# Substitutions in a minibinder against an anti-sigma factor antagonist

The target was an anti-sigma factor antagonist from Planctomycetota.

Target sequence: MSSGGLRRIDIDEFGDITIAKFIDNKILDETNIQIIGNQLFALVEQDGRKKIILDFSSVEYLSSAALGKLITMEKKVKAAQGNLRLCSIRPEIYEVFAITKLNQVFTICDDSDEALQSF

Starting binder sequence: QINYEVVEVPADTTPEEIERIGKNILEEAQREGDDLELVIPLPKDDKSPTFVTFVLEDGRISRRSARFTNGVPTFSIVELN

In silico complex, binder last:
Amino acid sequence: MSSGGLRRIDIDEFGDITIAKFIDNKILDETNIQIIGNQLFALVEQDGRKKIILDFSSVEYLSSAALGKLITMEKKVKAAQGNLRLCSIRPEIYEVFAITKLNQVFTICDDSDEALQSF
Amino acid sequence: QINYEVVEVPADTTPEEIERIGKNILEEAQREGDDLELVIPLPKDDKSPTFVTFVLEDGRISRRSARFTNGVPTFSIVELN
């Protein structure tokens, strides 16, 4: 299912590394997350991308559903023998990862430059 | 970064059974001297977290989750040993 004709993530490529940047500050809320999840999963399942950075610099809102999709994304990337990086997560959002210890599941970098160098 | 596993459970698995599953796996890992984190996706519910983590680190076992109300998270951390 299309995202209503609009892409909700911005894709850049640097060699074999893909940077997926969330465009909208509310894109990871419950209203949008199903569509965004499908777009993310396609990067690995349809497009064969194995080195993926998710850039959260515009993200101000997080939901339980978004966390579930991120966990699924991590699992899919690992199953494809790839590597997933998250970057540019605001401190108040990072607290969710720290308290739940998901910061030990995901590889989280300060910014996209650090994430690019982590592969 | 520690080893982690995603543990899928049937949709009708009760919270009590999820707790038992998480505790049992981590107590066995503790006997073997391994640190381990379990991520257990939960059956969807309007008011429930969508996952829970069980964490064994440095001999301590805890259950952790986040629940969002109007975009604001509240956390649950329970020490199990």

All structures and outcomes were computed, and none was measured experimentally.

## F54I+A66V

In the starting binder, the first incumbent, Phe54 on strand 3 made no steady target contact, while Ala66 on strand 4 grazed target Ser64, Val96 and Thr100. The variant was predicted to bind far more weakly and was discarded. It had no reliable pose. Isoleucine may have disturbed the fold, or valine crowded the interface.

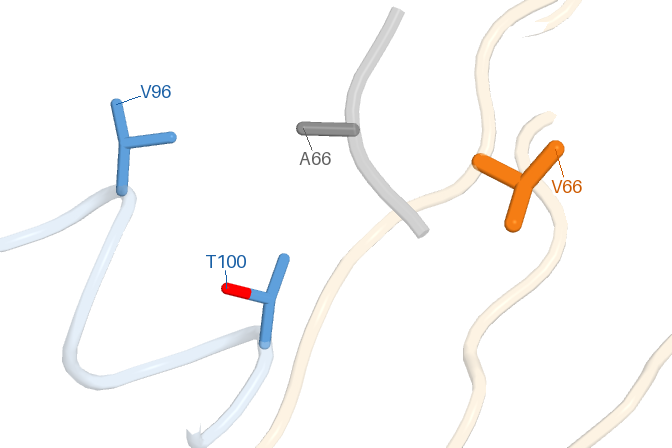
A66V overlaid on the earlier pose near target Val96 and Thr100, with the old side chain gray, the new one orange and target residues blue. These views use one predicted model apiece and draw its polar contacts as dashes; some don't hold up in repeat predictions, and the text doesn't count them.

## Q1K+S65Y

The binder's terminal Gln1, changed to lysine, brushed target Gln104 through Thr107; Ser65 on strand 4, changed to tyrosine, brushed target Thr100. This variant scored far below the incumbent and was dropped. Its placement was uncertain, and such faint original contacts did not explain the loss.

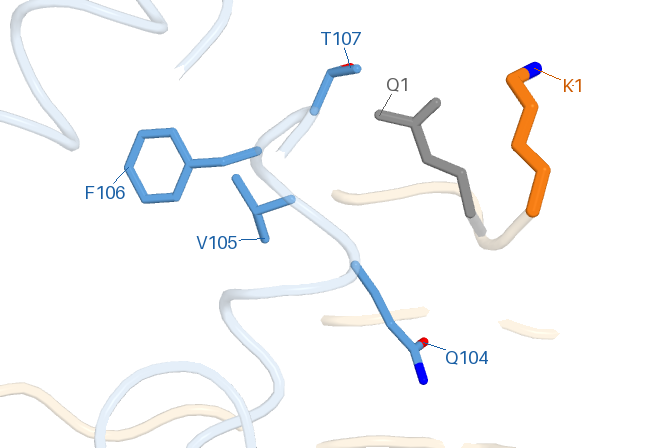
Q1K overlaid on the earlier pose beside target Gln104, Val105, Phe106 and Thr107.

## E37L+F51L

Leucine replaced binder Glu37, a loop residue against target Lys101 and Val105, and binder Phe51, on strand 3 against target Leu67, Ile71, Thr100 and Leu102. Predicted binding was essentially unchanged, and the incumbent stayed. The new Leu37 lost target Val105, and Leu51 lost target Ile71, but both kept their other partners. A smaller hydrophobic side chain apparently sufficed at position 51.

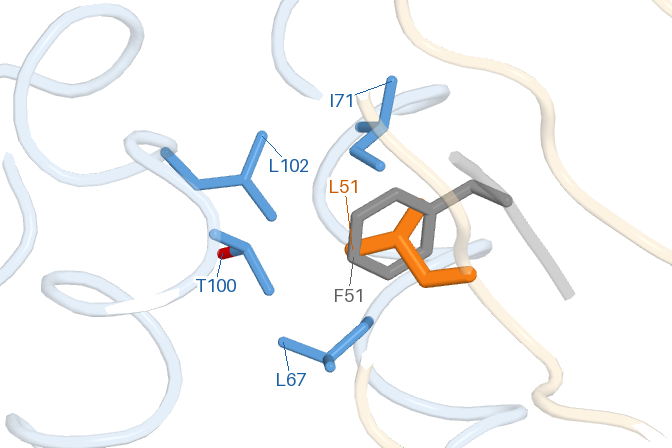
F51L among target Leu67, Ile71, Thr100 and Leu102.

## T53V+F75Y

Binder Thr53 on strand 3 hydrogen-bonded to the backbone of target Thr100, and binder Phe75 on strand 5 lay against target Glu95, Val96 and Ile99. The substitutions were predicted to impair binding severely and were rejected. Valine, lacking a hydroxyl, lost the hydrogen bond, while tyrosine retained only target Ile99. Its added hydroxyl may have suited this largely nonpolar patch poorly.

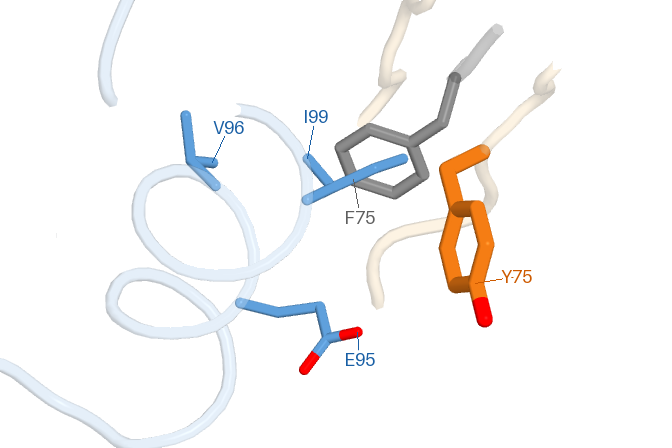
F75Y beside target Glu95, Val96 and Ile99.

## E57H+F75T

Histidine replaced binder Glu57 on strand 3, which formed a salt bridge with target Lys101 and a hydrogen bond with Gln104. Threonine replaced the binder's Phe75 ring over target Val96 and Ile99. By the model, the variant was far less likely to bind, and it was set aside. No dependable pose emerged, plausibly because both a charge pair and hydrophobic surface were removed.

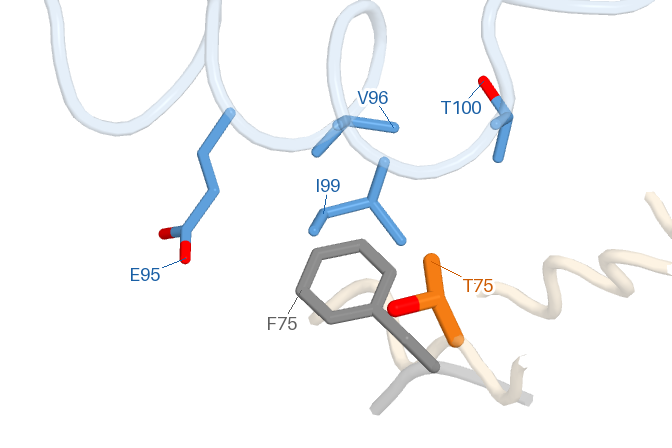
F75T overlaid on the earlier pose near target Glu95, Val96, Ile99 and Thr100.

## I2N+F51N

Asparagine replaced both binder Ile2, a loop residue touching target Gln104, and binder Phe51, seated among target Leu67, Ile71 and Leu102. The pair was predicted to destabilize the complex greatly and was not kept. The binder could not be placed reliably. Since leucine had been tolerated at position 51, burying a polar amide there was a likely cost, although I2N may have contributed.

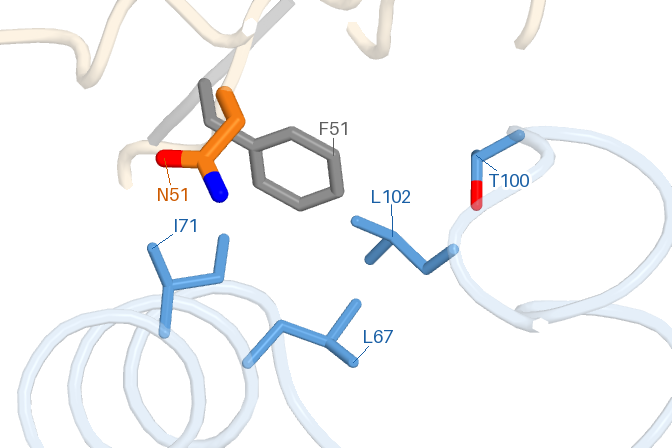
F51N overlaid on the earlier pose among target Leu67, Ile71, Thr100 and Leu102.

## Y4I+F75I

Two binder aromatics became isoleucine. Tyr4 on strand 1 hydrogen-bonded to target Glu74 and touched Val105, while Phe75 covered target Glu95, Val96 and Ile99. The variant scored far below the incumbent, which was retained. No convincing complex was modelled; perhaps branched side chains could not match the reach of the rings.

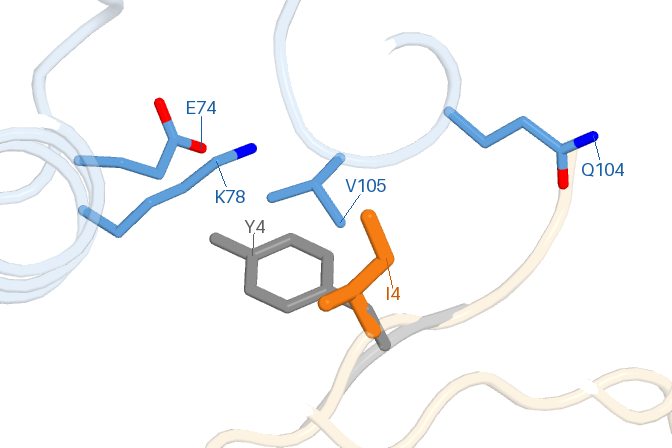
Y4I overlaid on the earlier pose near target Glu74, Lys78, Gln104 and Val105.

## A11P+T53V

Proline replaced binder Ala11, a loop residue without steady target contact, and valine again replaced Thr53, the partner of target Thr100's backbone. The variant was predicted to bind more weakly and was dropped. Valine rested on Thr100 without the hydrogen bond. The pose shifted, bringing binder Tyr4 against target Ile71 and Lys75 and separating binder Thr50 from target Ser64. The new packing apparently did not repay the lost polar contacts.

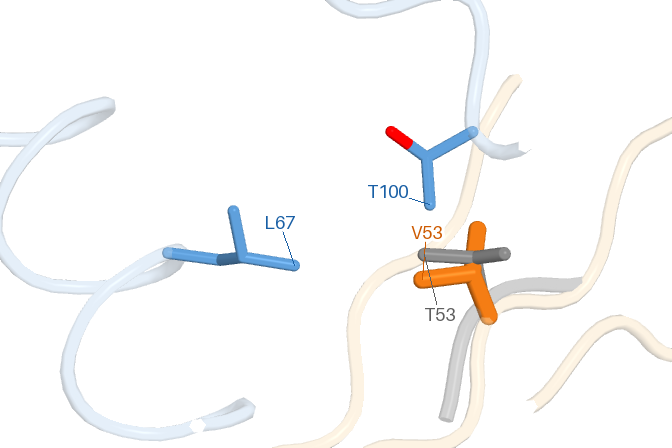
T53V near target Leu67 and Thr100, with the old binder overlaid on the new pose.

## L38M+P49D

Binder Leu38 on strand 2 had no steady target partner, and the loop residue Pro49 only grazed target Ser64. Methionine and aspartate at these positions were predicted to improve binding, and the variant became the incumbent. Binder Asp49 hydrogen-bonded to the backbone of target Ser64, while binder Thr50 now bonded to that serine through its own backbone. A carboxylate suits the exposed amides at the start of a helix, which may explain the gain, although an indirect effect of binder Met38 could not be excluded.

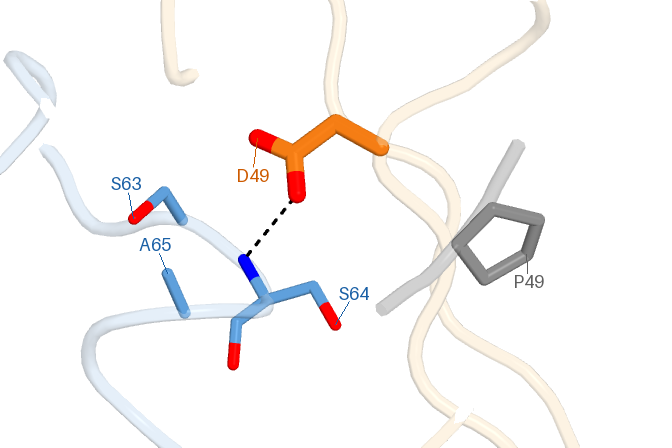
P49D near target Ser63, Ser64 and Ala65, with the old binder overlaid on the new pose.

## Y4F+F68L

In the new incumbent, Tyr4 touched target Val105, and Phe68 on strand 4 spanned target Leu62, Ser63, Ser64, Leu67 and Val96. With phenylalanine and leucine in their places, predicted binding was far weaker, and neither was kept. The pose was unresolved. Leucine probably covered less of that broad patch, though the missing tyrosine hydroxyl may also have mattered.

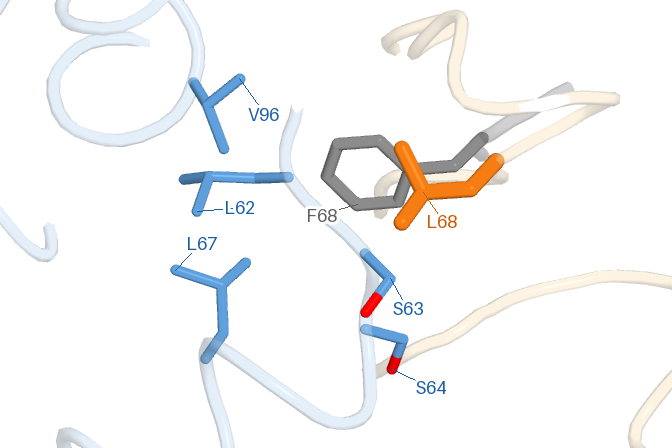
F68L overlaid on the earlier pose among target Leu62, Ser63, Ser64, Leu67 and Val96.

## R64N+G71L

Binder Arg64 on strand 4 lay along target Ile99, Thr100 and Lys101, hydrogen-bonding to the Ile99 backbone. Binder Gly71, in a loop, skimmed target Leu28, Tyr61 and Leu62. The variant scored far below the incumbent and was discarded. It yielded no trustworthy pose. Despite removing a positive charge near target Lys101, asparagine may have been too short for the backbone bond, or leucine may have strained the loop.

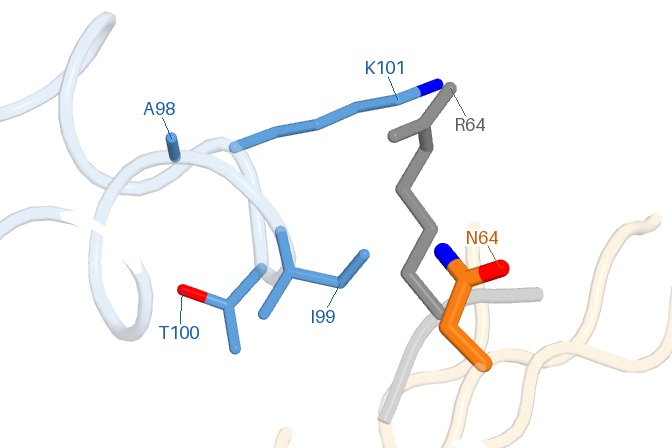
R64N beside target Ala98, Ile99, Thr100 and Lys101.

## D49Y+E57S

Two binder carboxylates were replaced: Asp49, bonded to the backbone of target Ser64, and Glu57, paired with target Lys101 and Gln104. The model rated this variant much less likely to bind, so the incumbent stood. Its contacts could not be assigned, but losing polar anchors at two sites was a plausible cause.

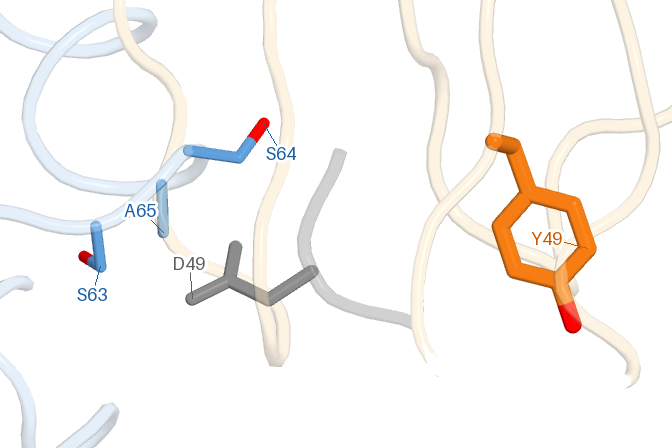
D49Y overlaid on the earlier pose near target Ser63, Ser64 and Ala65.

## E57Y+P73A

Tyrosine replaced binder Glu57, the salt-bridge partner of target Lys101, and alanine replaced Pro73, which sat on strand 5 against target Val96. Together they were predicted to destabilize the complex sharply and were rejected. No credible pose resulted. Every variant lacking Glu57 had fared badly, suggesting that its charge mattered, but each carried a second substitution.

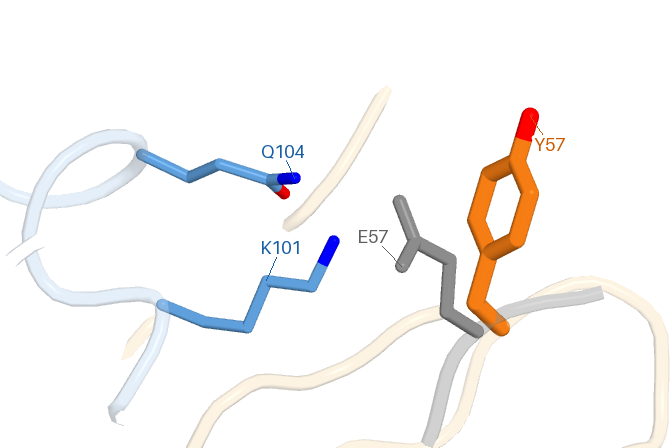
E57Y overlaid on the earlier pose beside target Lys101 and Gln104.

## E37L+T53L

Leucine replaced binder Glu37, against target Lys101, and binder Thr53, bonded to the backbone of target Thr100. The variant scored below the incumbent and was not adopted. Leu37 added contact with target Val105, and Leu53 touched target Thr100 and Leu102. As with valine at position 53, nonpolar packing seemed a poor exchange for the hydrogen bond.

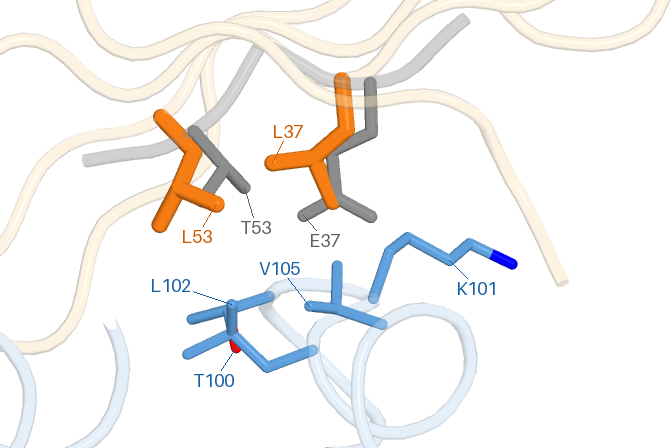
E37L+T53L near target Thr100, Lys101, Leu102 and Val105.

## P41F+S62V

Neither binder Pro41 on strand 2 nor Ser62 on strand 4 contacted the target steadily. With phenylalanine and valine there, the variant was predicted to bind far more tightly and became the incumbent. The new side chains also lacked steady target contacts. Elsewhere, binder Met38 gained target Lys101 and Val105, and binder Ile2 gained Val105, while binder Asp49 lost its hydrogen bond and Glu37 and Val39 lost packing.

These exchanges did not readily explain so large a gain. Proline interrupts sheet hydrogen bonding, whereas phenylalanine and valine favor strands, so either substitution may have produced a better-formed sheet.

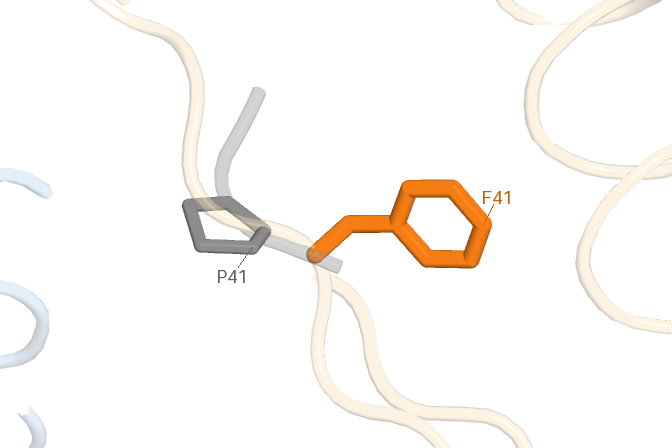
P41F, with no target residue close enough to be drawn.

## K47R+D49N

In one binder loop, Lys47 touched target Glu30, and Asp49 now only brushed target Ser64. Arginine and asparagine scored about level with the incumbent, which remained. Both made only glancing contact, suggesting that this loop no longer depended on a carboxylate at position 49.

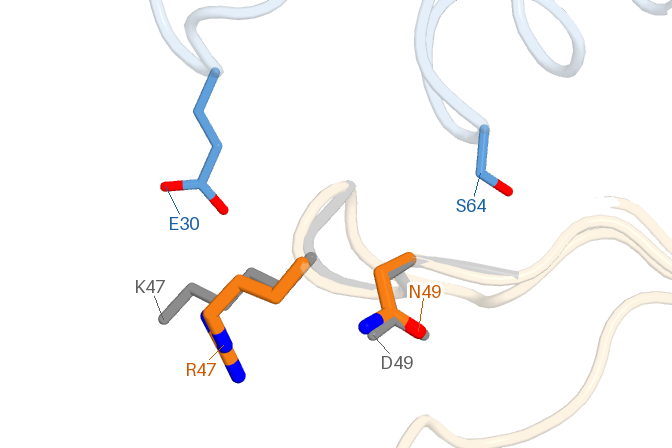
K47R+D49N near target Glu30 and Ser64.

## K23R+A66V

Binder Lys23 on helix 1 had no steady target contact, and Ala66 grazed target Val96 and Thr100. The substitutions left predicted binding about the same and were not retained. Valine settled against target Thr100, while binder Phe51 lost that contact and its backbone bond to target Ser64, perhaps an even trade. This tolerance pointed to F54I as the liability in the first variant, although the backgrounds differed.

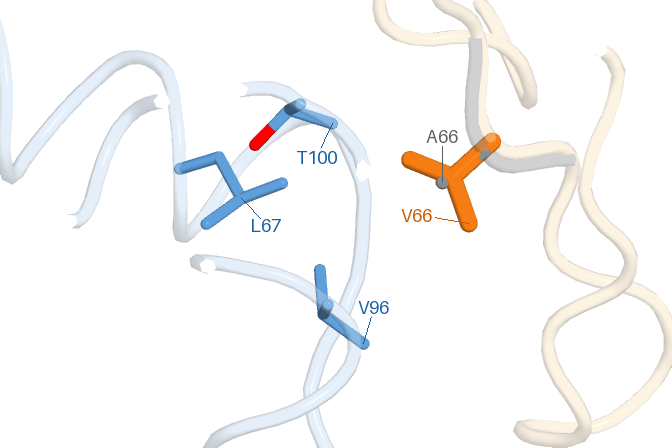
A66V beside target Leu67, Val96 and Thr100.

## L38M+P41F+P49D+S62V

The best design carried these four substitutions and scored far above the start, with a confidently predicted interface.

Final binder sequence: QINYEVVEVPADTTPEEIERIGKNILEEAQREGDDLEMVIFLPKDDKSDTFVTFVLEDGRIVRRSARFTNGVPTFSIVELN

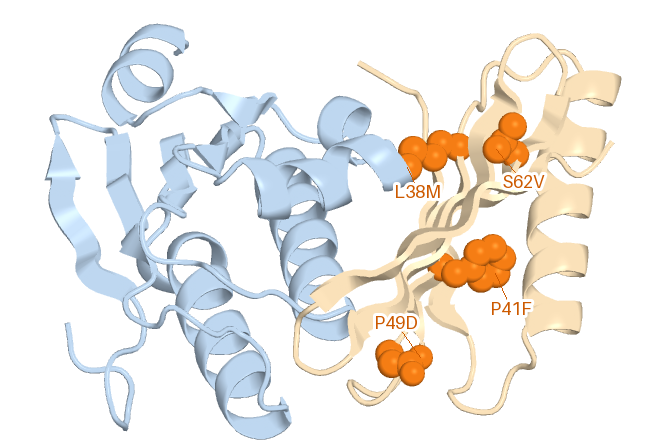
The final complex, with the target pale blue, the binder pale orange and side chains that differ from the start as orange spheres.

The predictions favored a binder sheet that laid hydrophobic side chains over target Leu67, Val96, Ile99 and Leu102. Binder Phe51, Phe68 and Phe75 supplied much of that surface, supported by Pro73 and Ile77, and position 51 also accepted leucine. Binder Ile2, Tyr4 and Met38 covered target Val105.

They also favored hydrogen-bond donors at binder positions 53 and 64, threonine and arginine, directed at the target backbone at Thr100 and Ile99. Binder Glu57 appeared worth keeping, although its salt bridge was not among the final contacts. Strand-forming residues at binder positions 41 and 62 were favored as a pair, even without steady target contact.

Because substitutions came in pairs, the cautions remained inferences: the predictions argued against a polar residue at binder position 51, a nonpolar one at 53, shorter side chains at 64 or 68, and replacing the phenylalanine at 75.